The target was a bacterial phage gp6-like head-tail connector protein, or possibly one domain of it: MDEKVYFRLSYETMTADTEDFINGCLERAGRADCNDPDAEIAWARSAIELWYHLAMAGRAPEDVADRDHLRLTGMLLRAPTAEQRSWQQ

The starting binder was a 121-residue nanobody: QVQLVESGGGLVQAGGSLRLSCAASGFTLDYAIMRWYRQAPGKEREWVAAIFWFFGSTYYADSVKGRFTISRDNAKNTVYLQMNSLKPEDTAVYYCNVKYLDEDGEELSYWGQGTQVTVSA

A model of the two together, with the target as the first chain:
């Protein structure tokens, strides 16, 4: 008994869905009423790391995956932290 | 000017260990991917290990997983490749590479000169 479940997911769709997940994390982290903005950023980071493992497992070309990794990471670098979003200055 | 200088290669018996270094200068590594690649004579270059500088996350090719460890020293802008349990098939010239995006989103990529690793049976 060793039937595998197969499905079809393009590299582009996987990457776009990952980006949508990250954008959700960043939007929630940016709200003034967010309970834990640092957790949202950590979840976005973990999503990027998982996405890259899956891209490599699927044999995505390394230069394509590296460019997208750099781009997705840049989204997190530009996101304000809780300290940077301080409302009292 | 961006420069990468590899060192630490040499001749080692199978089962032995080596530690390669890649010293980077001319840029800040905050937002970069550093990779070790290798190329054996008559073979195409293949990637070996990667470190994503901002997160500190690491990735390995299946052929070296569990035997090689990539690490970094931020203060020295240096990446290391610890190679344990070396096999004759690990014989190659090892190159380090850095990739990052500039302010306009353009990918920049720079290579070191390479360091020879030879693993005897």
């Amino acid at each position: 008994m060793d039937e595998k479940v197969y499905f079809r997911l393009s590299y582009e769709t996987m990457t776009a869905d990952t980006e949508d997940f990250i954008n959700g994390c960043l939007e929630r982290a940016g709200r003034a009423d967010c309970n834990d903005p640092d957790a949202e950023i950590a979840w976005a980071r973990s999503a990027i790391e998982l996405w890259y493992h899956l891209a490599m497992a699927g044999r995505a070309p390394e230069d394509v995956a590296d460019r997208d990794h750099l781009r997705l990471t840049g989204m997190l670098l530009r996101a304000p932290t809780a300290e940077q979003r301080s409302w009292q200055q | 000017q961006v420069q990468l200088v590899e060192s630490g290669g040499g001749l080692v018996q199978a089962g032995g260990s080596l530690r390669l270094s890649c010293a980077a200068s001319g840029f800040t590594l905050d937002y970069a991917i550093m990779r070790w690649y290798r190329q054996a004579p008559g073979k195409e270059r293949e990637w070996v290990a990667a470190i994503f500088w901002f997160f500190g996350s690491t990735y390995y090719a299946d052929s070296v997983k569990g035997r090689f460890t990539i690490s970094r020293d931020n203060a020295k802008n240096t990446v290391y490749l610890q190679m344990n349990s070396l096999k004759p098939e690990d014989t190659a010239v090892y190159y380090c590479n850095v990739k990052y995006l500039d302010e306009d989103g353009e990918e920049l990529s720079y290579w070191g000169q390479g360091t020879q690793v030879t693993v005897s049976a």

The site was a largely helical surface, with the target's acidic Glu62 and Asp66, aromatic Tyr52, His53 and His69, and a mostly nonpolar stretch from Leu70 to Leu77. All three nanobody CDRs reached it. Numbering runs sequentially along each chain and follows no antibody scheme.

Every structure and binding outcome here is a prediction, with no experimental data behind it. Each trial made one or more swaps in the template, the best design up to that point.

## Trial 1: Y59W

Tyr59 in CDR2 lay against the target's Tyr52 and His53. With Y59W, the binder was predicted to bind just as strongly, and the template stayed. Tryptophan covered the same residues while binder Phe55 lost target Leu76, so the larger ring apparently added little.

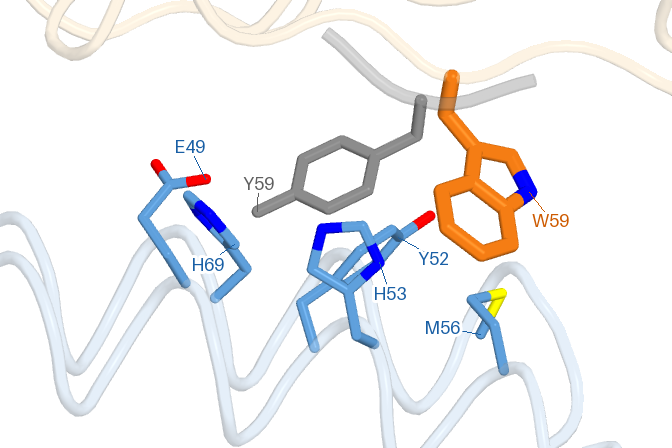
Y59W, with the old side chain gray, the new one orange, and target Glu49, Tyr52, His53, Met56 and His69 blue. Each close-up shows one of several predicted models, with close polar atoms joined by dashes; the text counts only contacts that most of the models share.

## Trial 2: F54L

Phe54 in CDR2 rested on target Thr73 and Leu77. The F54L variant showed computed binding on par with the template and was set aside. Leucine kept those contacts, suggesting that they needed no ring. Elsewhere, binder Phe55 lost much of its packing, and binder Asp62 gained a salt bridge to target Arg59.

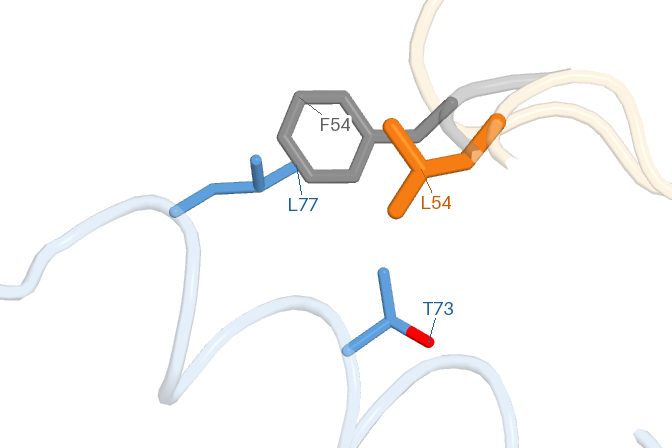
F54L beside target Thr73 and Leu77.

## Trial 3: S57A

Ser57 in CDR2 only grazed target Glu49. Predicted binding after S57A remained comparable, and serine stayed. Alanine made the same marginal contact, so the hydroxyl was probably doing little in this pose.

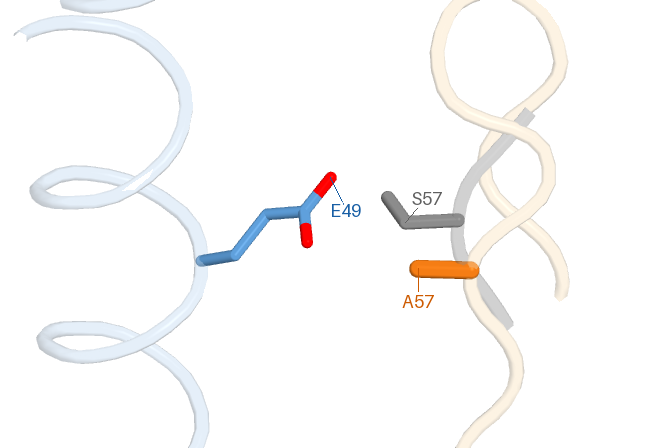
S57A near target Glu49.

## Trial 4: K99D

Lys99 in CDR3 lay against target Asp66 and formed a salt bridge with it. K99D hindered modelled binding and was dropped. The variant could not be placed reliably on the target. Most likely, a carboxylate facing Asp66 turned an attraction into a repulsion.

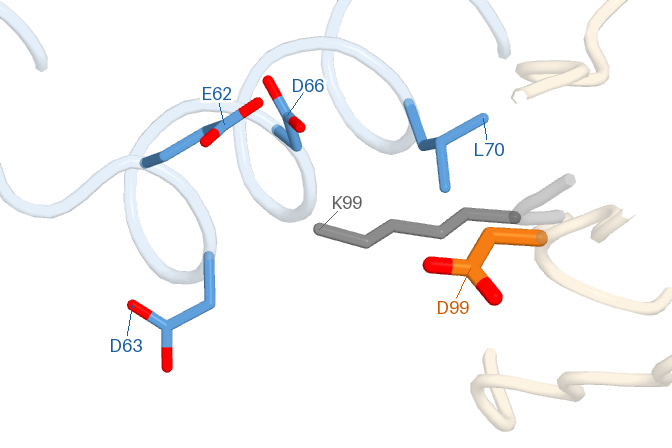
K99D with target Glu62, Asp63, Asp66 and Leu70.

## Trial 5: R35Y/L101Y

Arg35 in CDR1 hydrogen-bonded to target Tyr52 and paired with Asp66, while Leu101 in CDR3 touched target Leu70. With R35Y/L101Y, binding was expected to be compromised, and neither swap was kept. No dependable pose emerged. Losing the arginine's charge was a plausible cause, but either tyrosine could also have crowded the interface.

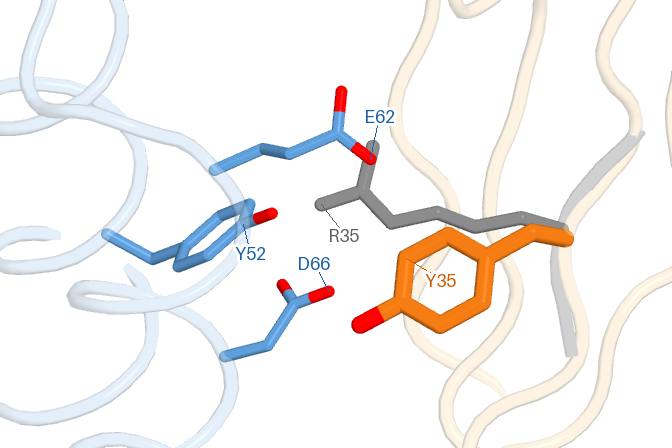
R35Y, with the variant laid onto the earlier pose, near target Tyr52, Glu62 and Asp66.

## Trial 6: Y59E

Y59E replaced the binder ring lying on target Tyr52 and His53 with an acid. It did not appreciably alter the predicted association, so the template stood. Glutamate hydrogen-bonded to His53, perhaps offsetting the lost packing. Binder Ile33 and Leu101 picked up contacts, while binder Glu107 lost its salt bridge to target Arg67.

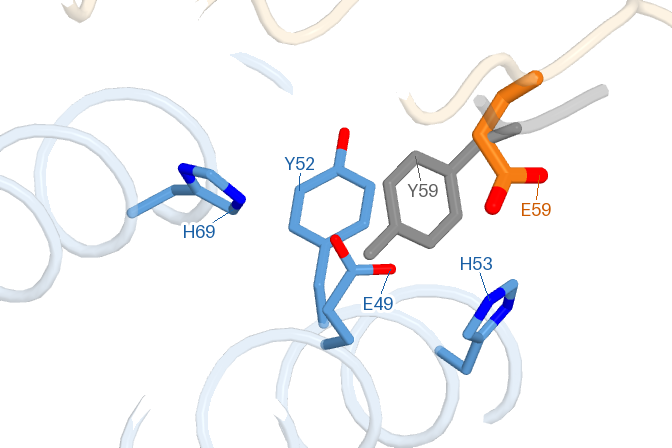
Y59E with target Glu49, Tyr52, His53 and His69.

## Trial 7: F52V

The binder's Phe52, in CDR2, sat against the target's Tyr52 and His69. With F52V, the binder was predicted to bind far more strongly, and this became the template.

Valine kept the Tyr52 contact, and the pose shifted. Binder Ile33 moved from target Leu70 to His69, binder Tyr31 gained packing and a hydrogen bond with target Arg45, and binder Phe54 left target Thr73. The bulky ring had probably kept the nanobody from a better seating that the compact valine allowed.

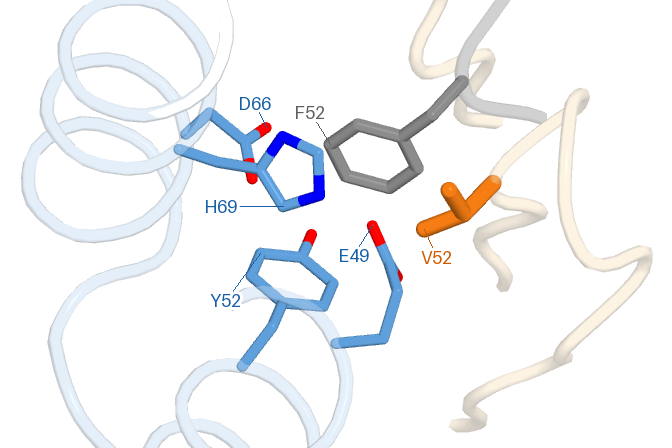
F52V among target Glu49, Tyr52, Asp66 and His69.

## Trial 8: Y31N/E107I

Tyr31 in CDR1 now touched target Arg45, Thr73 and Leu77. Glu107 in CDR3 lay on target Leu70 and hydrogen-bonded to the Arg71 backbone. The Y31N/E107I variant showed stronger computed binding than the template and replaced it.

Asparagine retained the Arg45 hydrogen bond and the Thr73 contact, isoleucine packed against Arg67 and Leu70, and binder Lys99 gained a salt bridge to target Asp63. A nonpolar side chain may have suited Leu70 and the aliphatic stem of Arg67, but neither swap was tested alone.

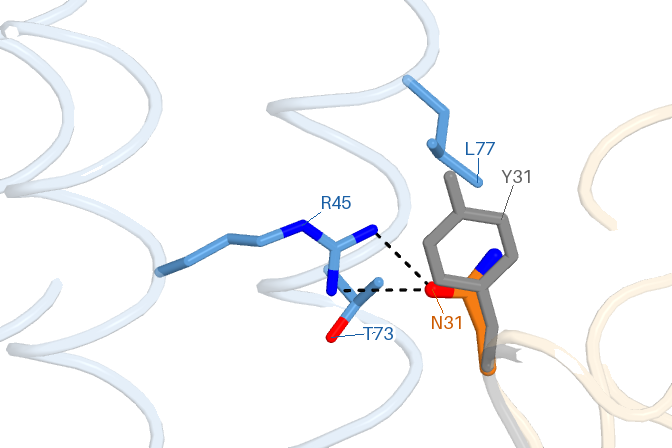
Y31N with target Arg45, Thr73 and Leu77.

## Trial 9: Y59F

In this template, binder Tyr59 hydrogen-bonded to target Glu49 and His53 while covering Tyr52, His53 and Met56. Predicted binding deteriorated after Y59F, so tyrosine stayed. Phenylalanine preserved the packing without the hydrogen bonds; binder Trp47 gained target Met56, and binder Ile107 lost target Leu70. The hydroxyl seemed useful in this setting, although the distant loss may have shared the blame.

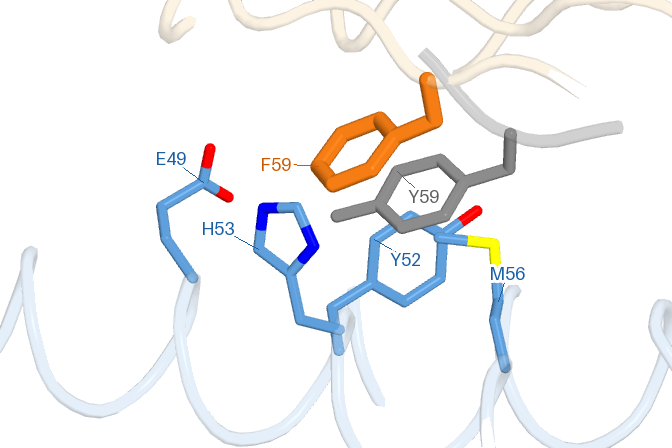
Y59F against target Glu49, Tyr52, His53 and Met56.

## Trial 10: S109G

Ser109 in CDR3 just brushed target Arg67. S109G was binding-neutral in the prediction and was not kept. Glycine made no lasting contact, and there had apparently been little to lose.

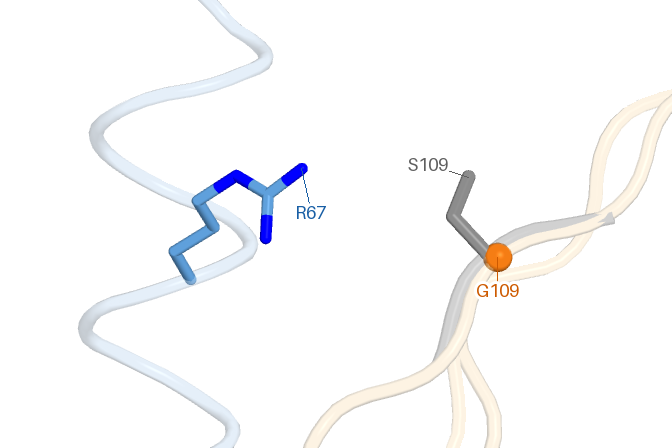
S109G near target Arg67.

## Trial 11: R35K/Y59R

Binder Arg35 engaged target Tyr52, Glu62 and Asp66, and binder Tyr59 spanned target Glu49, Tyr52, His53 and Met56. With R35K/Y59R, binding was expected to suffer, and the pair was dropped.

Lysine formed salt bridges with Glu62 and Asp66 but lost the Tyr52 hydrogen bond, and the new arginine touched only Tyr52. Framework Tyr37 and Trp47 also came away from target Glu62. Either swap could have been responsible.

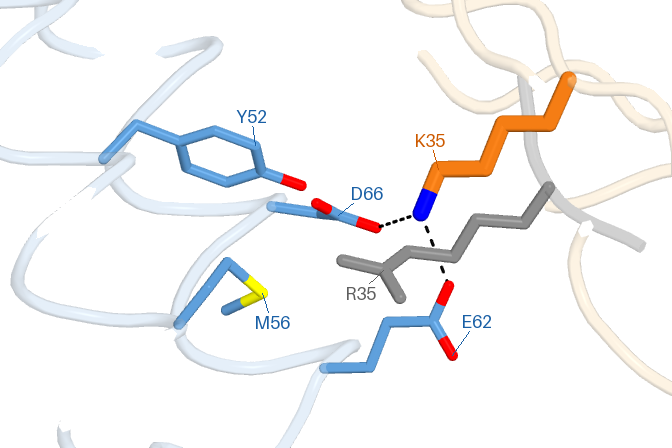
R35K with target Tyr52, Met56, Glu62 and Asp66.

## Trial 12: I33L/Y100A

Ile33 in CDR1 rested on target Asp66 and His69, whereas Tyr100 in CDR3 scarcely reached target Leu70. Relative to the template, I33L/Y100A weakened the modelled association and was discarded. Leucine kept the old contacts and added Leu70, and alanine remained peripheral, so the contacts did not explain the loss.

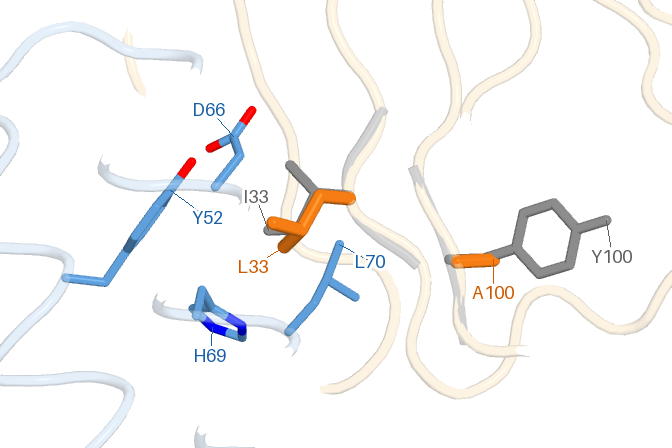
I33L/Y100A with target Tyr52, Asp66, His69 and Leu70.

## Trial 13: I33H/K99D

Binder Ile33 touched target Asp66 and His69, and binder Lys99 bridged target Asp63 and Asp66. With I33H/K99D, the binder was predicted to bind far less strongly, and the template stood. There was no trustworthy pose to inspect. Charge repulsion would fit the earlier result for K99D alone, but the histidine's share could not be separated.

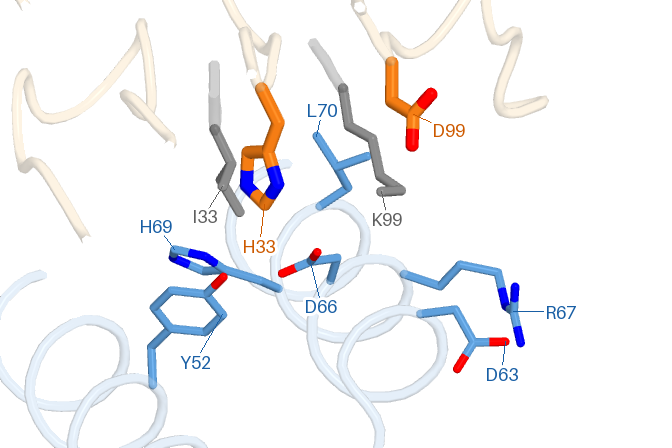
I33H/K99D with target Tyr52, Asp63, Asp66, Arg67, His69 and Leu70.

## Trial 14: F54Q

Binder Phe54 by now leaned on target Arg45. The F54Q variant showed computed binding level with the template and was not adopted. Glutamine lay against target Thr73 and Leu77 instead, suggesting a permissive position that could change partners at little cost.

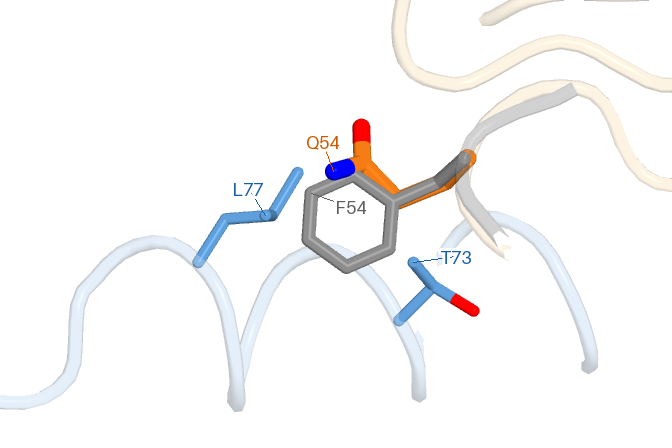
F54Q, with the old binder laid onto the new pose, beside target Thr73 and Leu77.

## Trial 15: Y59F/S109Y

Binder Tyr59 offered its hydroxyl to target Glu49 and His53, and binder Ser109 skimmed target Arg67. After Y59F/S109Y, predicted binding remained comparable, leaving the template unchanged. Phenylalanine kept the ring contacts, the new tyrosine lay along Arg67, and binder Ile33 gained target Tyr52. Since Y59F alone had fared worse, the added packing probably compensated.

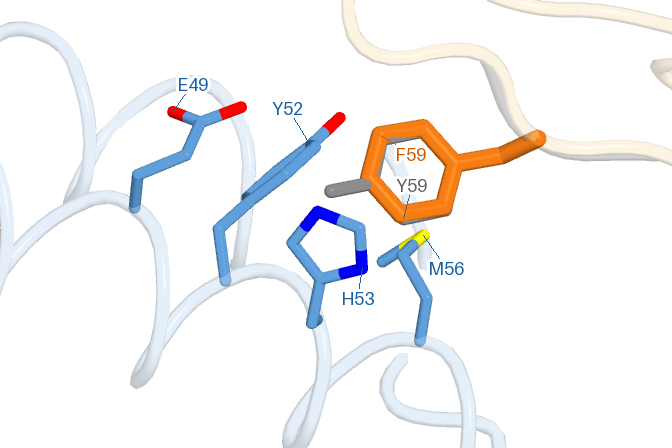
Y59F with target Glu49, Tyr52, His53 and Met56.

## Trial 16: F54D/Y59F

Binder Phe54 touched target Arg45, and binder Tyr59 hydrogen-bonded to target Glu49 and His53. F54D/Y59F was modelled as binding-neutral and was not carried forward. Aspartate formed a salt bridge with Arg45, while phenylalanine still covered target Tyr52, His53 and Met56. The ion pair may have offset the missing hydroxyl, even though binder Ser57 also lost a hydrogen bond to Glu49.

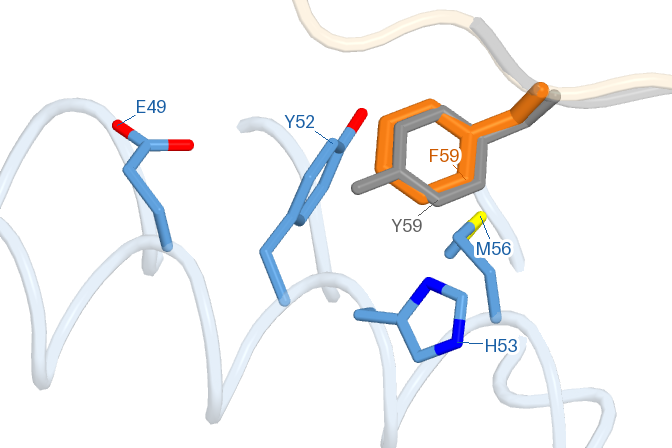
Y59F beside target Glu49, Tyr52, His53 and Met56.

## Trial 17: F54D/Y59T

The same binder residues were changed, Phe54 on target Arg45 and Tyr59 on the target patch around His53. With F54D/Y59T, binding was expected to be severely compromised, and the variant was dropped.

Threonine made no stable contact, and aspartate lay by target Leu77 instead of pairing with Arg45. Only position 59 differed from the previous variant, which pointed to a need for a side chain large enough to reach that patch.

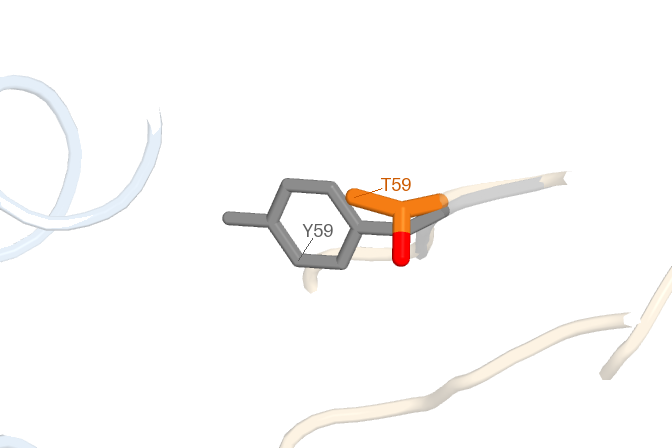
Y59T, with the old binder laid onto the new pose and no target residue close enough to draw.

## Trial 18: I33T/Y100F

Binder Ile33 packed against target Asp66 and His69, with binder Tyr100 at the fringe of target Leu70. I33T/Y100F greatly weakened the predicted association and was rejected. Threonine only grazed target Tyr52, His69 and Leu70, phenylalanine stayed marginal, and contacts rearranged elsewhere. Lost nonpolar packing at position 33 seemed the likelier cause, though no variant isolated it.

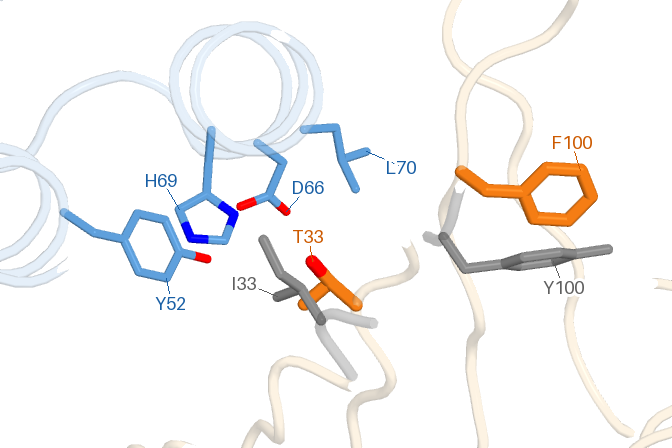
I33T/Y100F with target Tyr52, Asp66, His69 and Leu70.

## Trial 19: G105L

Gly105 in CDR3 had no persistent contact with the target. With G105L, the binder was predicted to bind more strongly, and this became the template. Leucine reached target Leu77 and Arg78, presumably covering nonpolar surface that glycine had left exposed.

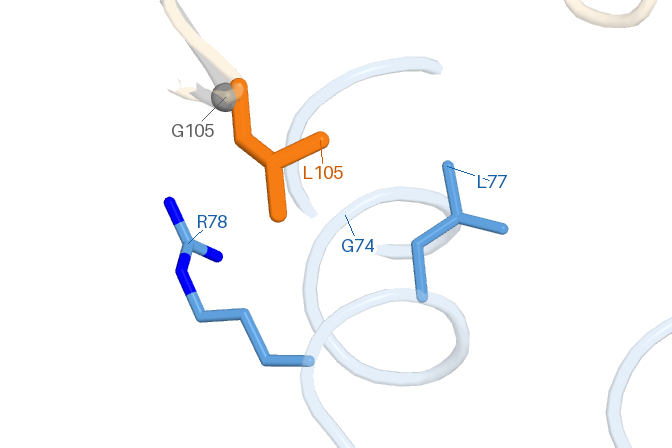
G105L with target Gly74, Leu77 and Arg78.

## What the target wanted

The best design carried Y31N/F52V/G105L/E107I and was predicted to bind far better than the start, with a confidently modelled interface: QVQLVESGGGLVQAGGSLRLSCAASGFTLDNAIMRWYRQAPGKEREWVAAIVWFFGSTYYADSVKGRFTISRDNAKNTVYLQMNSLKPEDTAVYYCNVKYLDEDLEILSYWGQGTQVTVSA

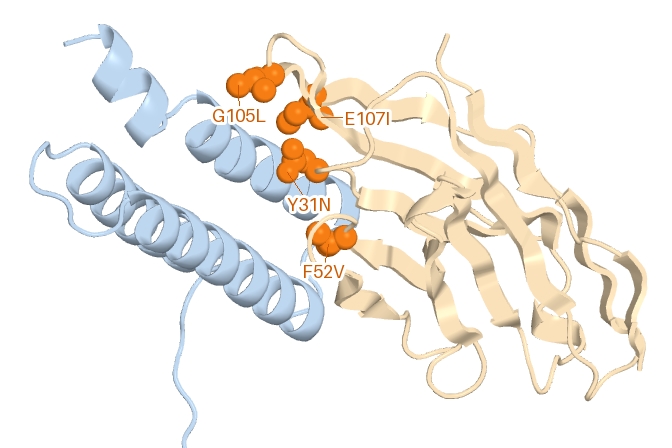
The whole final complex, with the target pale blue, the binder pale orange and the side chains changed from the start as orange spheres.

The predictions favored positive charge opposite the target's acidic patch. Binder Arg35 paired with target Asp66 and hydrogen-bonded to Tyr52, binder Lys99 bridged target Asp63 and Asp66, and framework Tyr37 and Trp47 met target Glu62. Beside them, binder Ile33 lay on target Asp66 and His69. Every variant replacing it fared worse, although each carried another swap.

In CDR2, the predictions favored a compact valine at 52 and an aromatic ring at 59 over target Tyr52, His53 and Met56, preferably tyrosine for its hydrogen bond to Glu49. Binder Phe55 and Ser57 also met target Glu49, while position 54 accepted varied chemistry. In CDR3, aliphatic Leu101, Leu105 and Ile107 suited the target helix from Arg67 to Arg78, with Ile107 sharing its credit with binder Asn31, the hydrogen-bond partner of target Arg45.

The predictions argued against an acid at binder position 99, a bulky phenylalanine at 52 and a short side chain such as threonine at 59, and, less certainly, against a polar residue at 33 or replacing Arg35.